Biochemist: The target is the cell shape determination protein CcmA from Chitinophagaceae: MFKFKLKGSENQSPAISTSFIGAGAVFTGNLECQGDIRIDGTIKGNVRCMSKIVLGPEGVIEGDVFTREADIMGRVDGRVWTNELLYMRNNATVNGDILASKLMIDPTASFNGQCKMGANIVDLNTGNLSLALNG

The starting nanobody, numbered sequentially along its chain, is: QVQLQESGGGLVQPGGSLRLSCAASGFTFSNLIMYWVRQAPEKGLEWVSVISDSGDFTYYADSVKGRFTVSRDNAKNTLYLQMNSLKPEDAAQYYCAKESTASGFFADVVRGQGTQVTVSS

Structural biologist: Every structure and effect here comes from a computer prediction, not a measurement.

Biochemist: The first design is Ile33Trp/Phe105Trp. Binder Ile33, in CDR1, rests on target Phe66. Phe105, in CDR3, covers target Arg79, Val80, Trp81, Asp97, Ile98 and Leu99. If this variant were made, would it lose grip?

Structural biologist: Yes, its predicted grip loosens greatly, so the starting sequence remains our template. No reliable pose emerges. Two bulky indoles may crowd the site, but neither swap can be blamed alone.

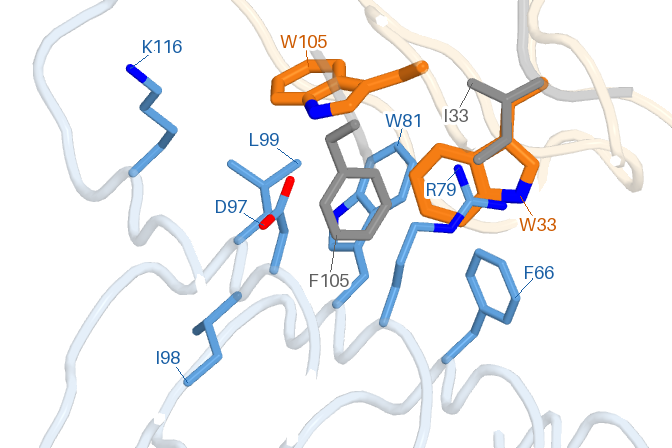
Ile33Trp/Phe105Trp laid onto the template's pose, with old side chains gray, new ones orange, and target residues including Phe66, Arg79 and Trp81 blue. Each close-up shows one of several predicted models, with close polar atoms joined by dashes; the description keeps to bonds found in a majority of the models.

Biochemist: Phe105Leu changes only the ring on that patch, at a residue whose backbone hydrogen-bonds to target Asp97. True or false: it binds less tightly than the template.

Structural biologist: True, it is predicted to bind far less tightly. The nanobody cannot be placed with confidence, so I can only infer that leucine's shorter, forked side chain fits this surface poorly.

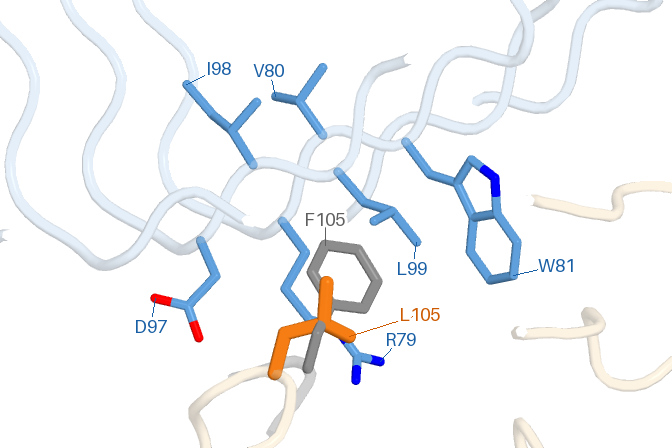
Phe105Leu with target Arg79, Trp81, Asp97 and Leu99.

Biochemist: Binder Ala102, in CDR3, just grazes target Asp64 and Arg79. Is the interaction likely to be reinforced by Ala102Pro?

Structural biologist: Yes, it is predicted to be reinforced, and this becomes the template. The pose shifts, with proline only brushing target Arg79, so direct contacts don't explain the gain. Proline restricts the backbone and may hold the loop in a useful shape.

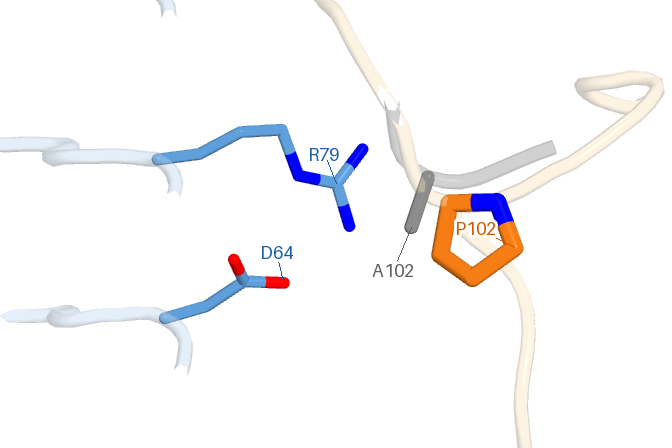
Ala102Pro with target Asp64 and Arg79.

Biochemist: Further along CDR3, Val109 makes marginal contact with target Leu129. Where does Val109Leu land relative to the template?

Structural biologist: Above it in the predictions, so the swap is carried forward. Leu109 packs against target Leu129 and forms backbone-to-backbone hydrogen bonds with target Asn128 and Ser130. Binder Val110 now meets target Ala132, while binder Arg111 lies against target Leu131 and bonds to the Ala132 backbone. Leucine's extra reach probably helps these two stretches align like neighboring strands.

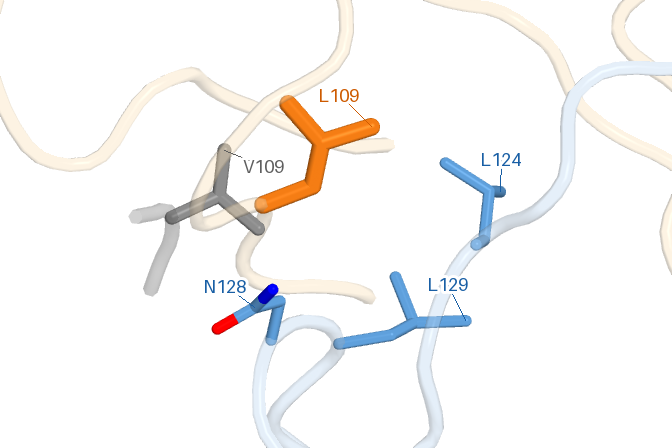
Val109Leu with target Leu124, Asn128 and Leu129.

Biochemist: Ser100, also in CDR3, has no lasting contact with the target. Before I put Ser100Arg on the order sheet, does it hurt binding?

Structural biologist: Yes, predicted binding suffers, so serine stays. Arginine finds no steady partner either. Binder Ile33 and Phe57 gain contacts, but Leu109 loses its bond to target Asn128, and binder Arg111 comes off target Leu129. The large, charged side chain may disturb the loop indirectly.

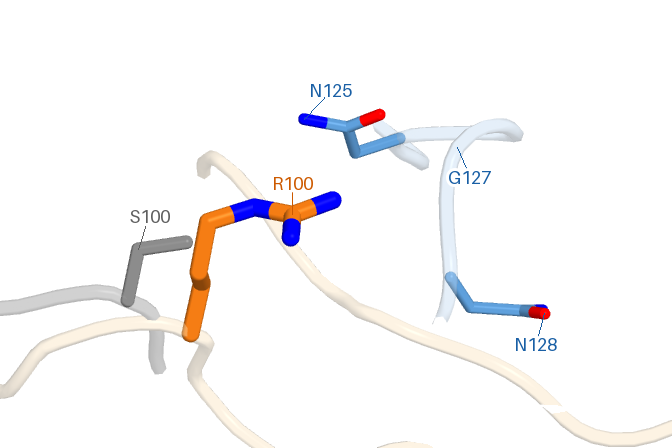
Ser100Arg with target Asn125, Gly127 and Asn128.

Biochemist: In CDR2, Ser54 skims target Arg48, while binder Phe105 still covers the patch around target Arg79 and Leu99. Would you tell me where Ser54Leu/Phe105Met stands relative to the template?

Structural biologist: Ahead of it in predicted binding, and both swaps join the template. Leu54 lies against target Arg48, which gains a salt bridge to binder Asp56. Met105 keeps target Arg79, Asp97, Ile98 and Leu99, gives up Val80 and Trp81, and makes its backbone bond to target Asp97 in place of Lys116. Leucine may suit arginine's hydrocarbon stem, and flexible methionine may mold to its patch, but their contributions can't be separated.

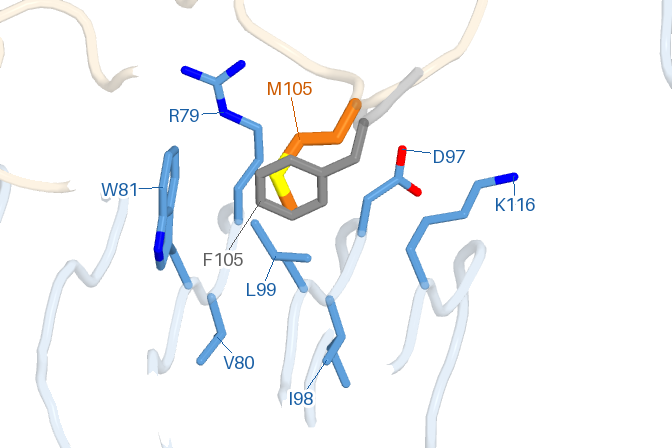
Phe105Met with target Arg79, Asp97, Ile98 and Leu99.

Biochemist: Met105Trp/Leu109Met replaces that methionine and the leucine resting on target Leu129. If it were made, would it lose grip?

Structural biologist: Yes, its modelled grip loosens, and the template stands. Trp105 reaches target Val80 and Trp81 as well, but Met109 holds no steady contact, and binder Val37 leaves target Leu124. Losing the leucine's contacts may outweigh the wider coverage, though the pairing leaves that uncertain.

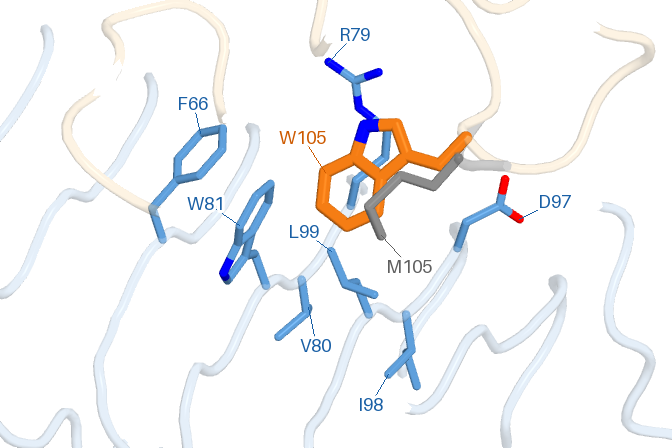
Met105Trp with target Arg79, Val80, Trp81 and Leu99.

Biochemist: Phe57, in CDR2, sits among target Met50, Phe66, Thr67 and Trp81. True or false: Phe57Tyr binds less tightly than the template.

Structural biologist: True, predicted binding is much weaker. Tyrosine hydrogen-bonds to the backbone of target Cys49 and touches Asn83, but target Met50 loses contact with both this ring and binder Asp56. Satisfying the hydroxyl may pull the ring out of its best seat, so a new hydrogen bond need not be a net gain.

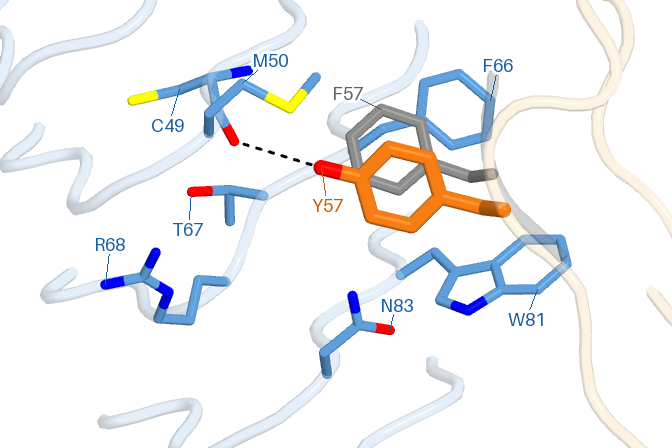
Phe57Tyr with target Cys49, Met50, Phe66 and Trp81.

Biochemist: In the template, binder Ile33 leans on target Trp81. Is Ile33Gln likely to reinforce the interaction?

Structural biologist: No, it is expected to undermine it severely. Glutamine still touches Trp81, but binder Gly104 loses its backbone bond to target Arg79, and binder Met105 leaves target Ile98. A polar amide probably supports this hydrophobic cluster less well than isoleucine.

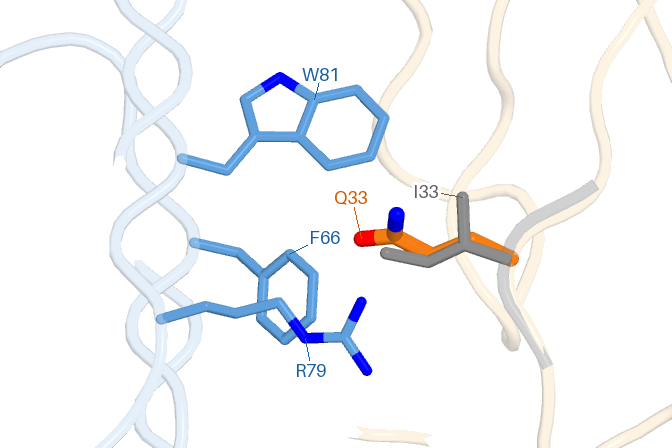
Ile33Gln with target Phe66, Arg79 and Trp81.

Biochemist: Binder Leu109 contacts target Leu129 and bonds to the backbone on either side of it. Where does Leu109Ala land?

Structural biologist: Far below the template, as computed. Alanine still touches Leu129, but the backbone bonds disappear, and binder Met105 loses target Asp97 and Ile98. A methyl group seems too small to keep CDR3 seated.

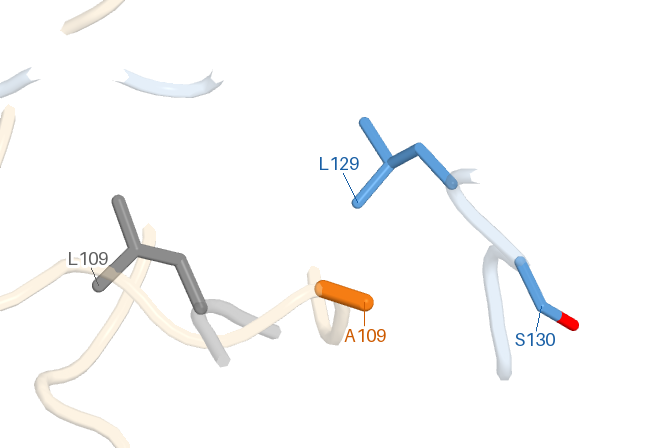
Leu109Ala with target Leu129 and Ser130, the old binder laid onto the new pose.

Biochemist: Leu109Thr puts a polar residue in that same spot along target Asn128 to Ser130. Before I order it, does it hurt binding?

Structural biologist: Yes, predicted binding suffers badly. The pose moves, threonine only grazes target Asn125, and binder Val37 loses target Leu124. A short side chain bearing a hydroxyl is probably a poor partner for the target's leucines.

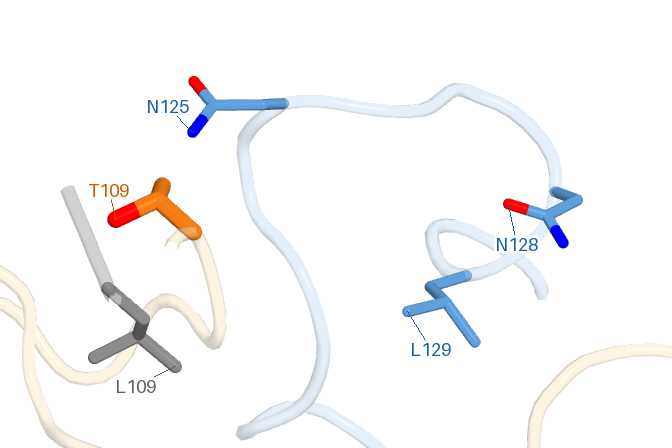
Leu109Thr with target Asn125, Asn128 and Leu129.

Biochemist: Leu109Val restores the starting residue, keeping a hydrocarbon where leucine meets target Leu129. Where does it stand against the template?

Structural biologist: Far behind in predicted binding. Valine keeps no stable contact, binder Leu45 loses target Leu129, and binder Arg111 loses its backbone bond to target Ser130. Hydrophobicity alone appears insufficient, and leucine's length and shape probably matter too.

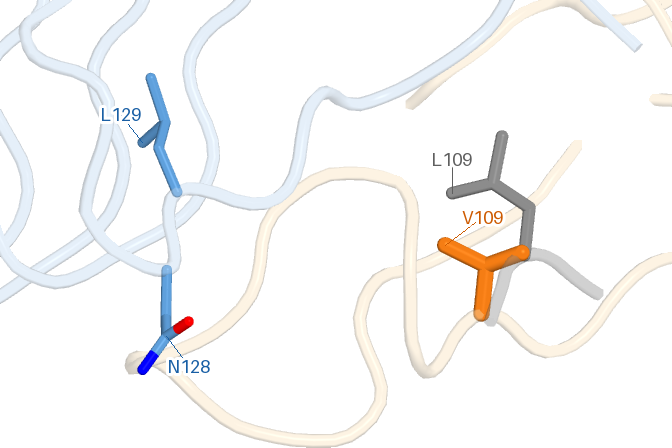
Leu109Val with target Asn128 and Leu129.

Biochemist: Asp56, in CDR2, touches target Met50 and forms a salt bridge with target Arg48. If Asp56Trp were made, would it lose grip?

Structural biologist: Yes, its computed grip loosens sharply. Tryptophan spreads over target Glu32, Arg48 and Met50 but cannot form the salt bridge. The charge pairing is probably worth more than the added surface.

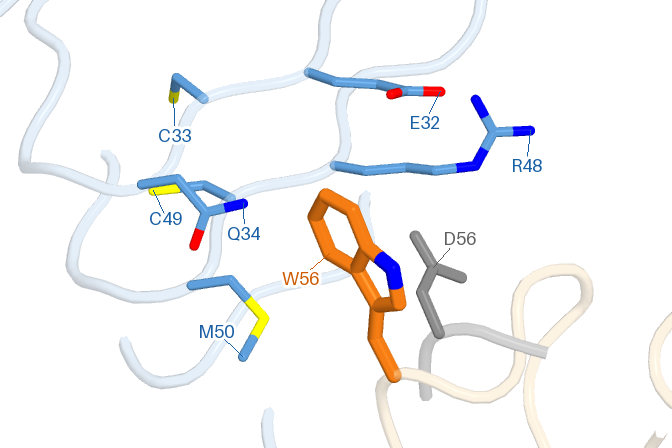
Asp56Trp with target Glu32, Arg48 and Met50.

Biochemist: Binder Ile33 rests on target Trp81, and binder Leu54 on target Arg48. True or false: Ile33Pro/Leu54Asp binds less tightly than the template.

Structural biologist: True, and by a wide predicted margin. There is no trustworthy pose to inspect. Proline might distort CDR1, and aspartate might sacrifice packing despite complementing arginine's charge, but either swap could be responsible.

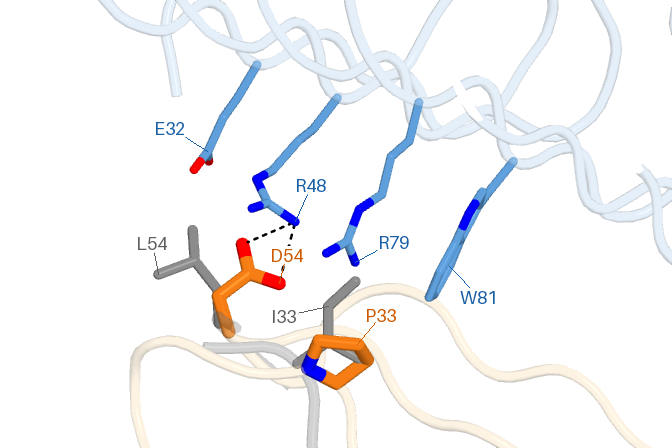
Ile33Pro/Leu54Asp with target Glu32, Arg48, Arg79 and Trp81.

Biochemist: Binder Phe57 lies against target Phe66 and Trp81, and binder Met105 against target Asp97, Ile98 and Leu99. Is Phe57Asp/Met105Asp likely to reinforce the interaction?

Structural biologist: No, the prediction has it heavily undermined, with no dependable placement of the nanobody. Burying carboxylates on largely nonpolar patches is probably costly, and target Asp97 could repel one of them.

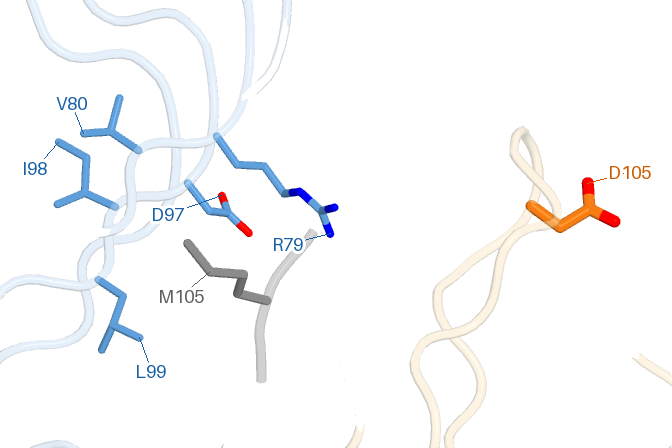
Met105Asp laid onto the template's pose, with target Arg79, Asp97 and Leu99.

Biochemist: Tyr59, in CDR2, contacts target Leu99, Ser101 and Ile121. Where does Tyr59Leu land relative to the template?

Structural biologist: Far below it in the predictions. Leucine keeps target Leu99 but trades Ser101 and Ile121 for Trp81 and Asn83. Binder Phe106 also loses target Ile121. The longer aromatic side chain may be needed to reach the helix carrying that isoleucine.

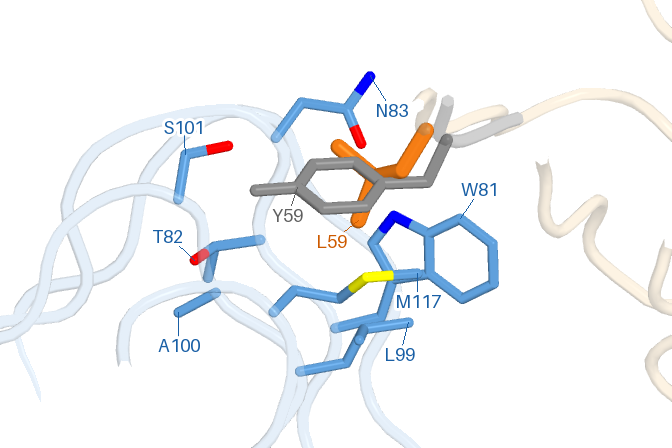
Tyr59Leu with target Trp81, Asn83, Leu99 and Ser101.

Biochemist: In CDR2, the backbone of Thr58 bonds to target Asn83, while binder Met105 sits between target Arg79 and the stretch from Asp97 to Leu99. Before I order Thr58Tyr/Met105Arg, does it hurt binding?

Structural biologist: Yes, modelled binding suffers greatly. Tyr58 only brushes target Trp81 and Asn83, and Arg105 retains just target Asp97. Positive charge beside target Arg79 may be unfavorable, although the lost backbone bond at binder position 58 could matter too.

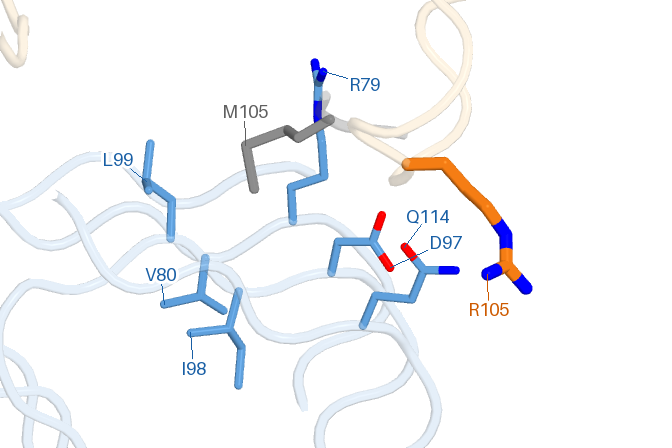
Met105Arg with target Arg79, Asp97, Ile98 and Leu99.

Biochemist: Val110, in CDR3, nestles against target Ala132. Would you tell me where Val110Asn stands?

Structural biologist: Behind the template in predicted binding. Asparagine has no persistent contact and the pose shifts, taking binder framework residues Val37 and Leu45 off target Leu124 and Leu129, respectively. Valine's small nonpolar contact may help keep this target segment in place.

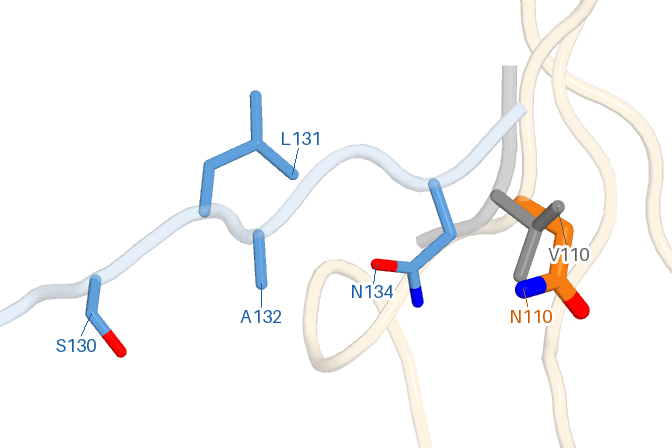
Val110Asn with target Ser130, Leu131, Ala132 and Asn134.

Biochemist: Which design ranks highest overall?

Structural biologist: Ser54Leu/Ala102Pro/Phe105Met/Val109Leu, which has a confidently modelled interface and is predicted to bind far better than the start: QVQLQESGGGLVQPGGSLRLSCAASGFTFSNLIMYWVRQAPEKGLEWVSVISDLGDFTYYADSVKGRFTVSRDNAKNTLYLQMNSLKPEDAAQYYCAKESTPSGMFADLVRGQGTQVTVSS

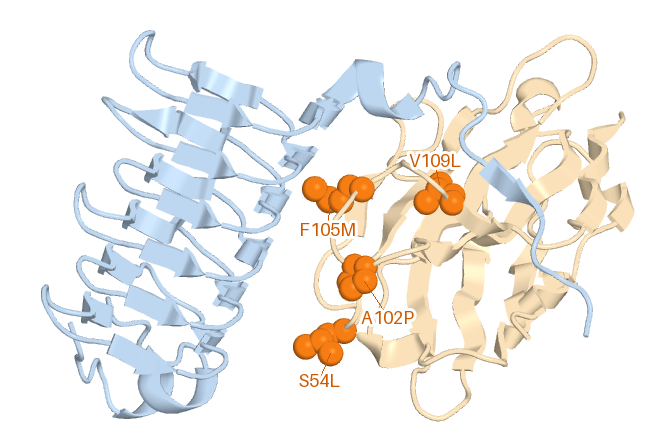
The whole final complex, with the target pale blue, the binder pale orange and side chains that differ from the start as orange spheres.

Biochemist: So what does this target want from a binder?

Structural biologist: The predictions favor closely fitted nonpolar side chains across the target's strands. Binder Ile33 and Phe57 cover the area around target Trp81, while binder Tyr59 and Phe106 span target Leu99 and Ile121. Binder position 105 accommodates phenylalanine or methionine, the latter favored together with Leu54. Proline is preferred to alanine at 102, perhaps for loop shape.

Around that core, they favor acidic partners for the target's arginines: binder Asp53 and Asp56 for Arg48, and binder Glu99 for Arg79, though only Asp56 is probed by a swap. They also favor leucine at binder position 109 and valine at 110, where the end of CDR3 runs along target Asn128 to Ala132, supported by framework Val37 and Leu45.

On the binder, they argue against shorter residues at 109, leucine at 59 or 105, polar amides at 33 or 110, a hydroxyl on the ring at 57, arginine at 100, and trading the charge at 56 for bulk. Paired swaps also cast doubt on charge or tryptophan in the nonpolar core. Added contact area is no assurance of better predicted binding when it costs a salt bridge or backbone pairing.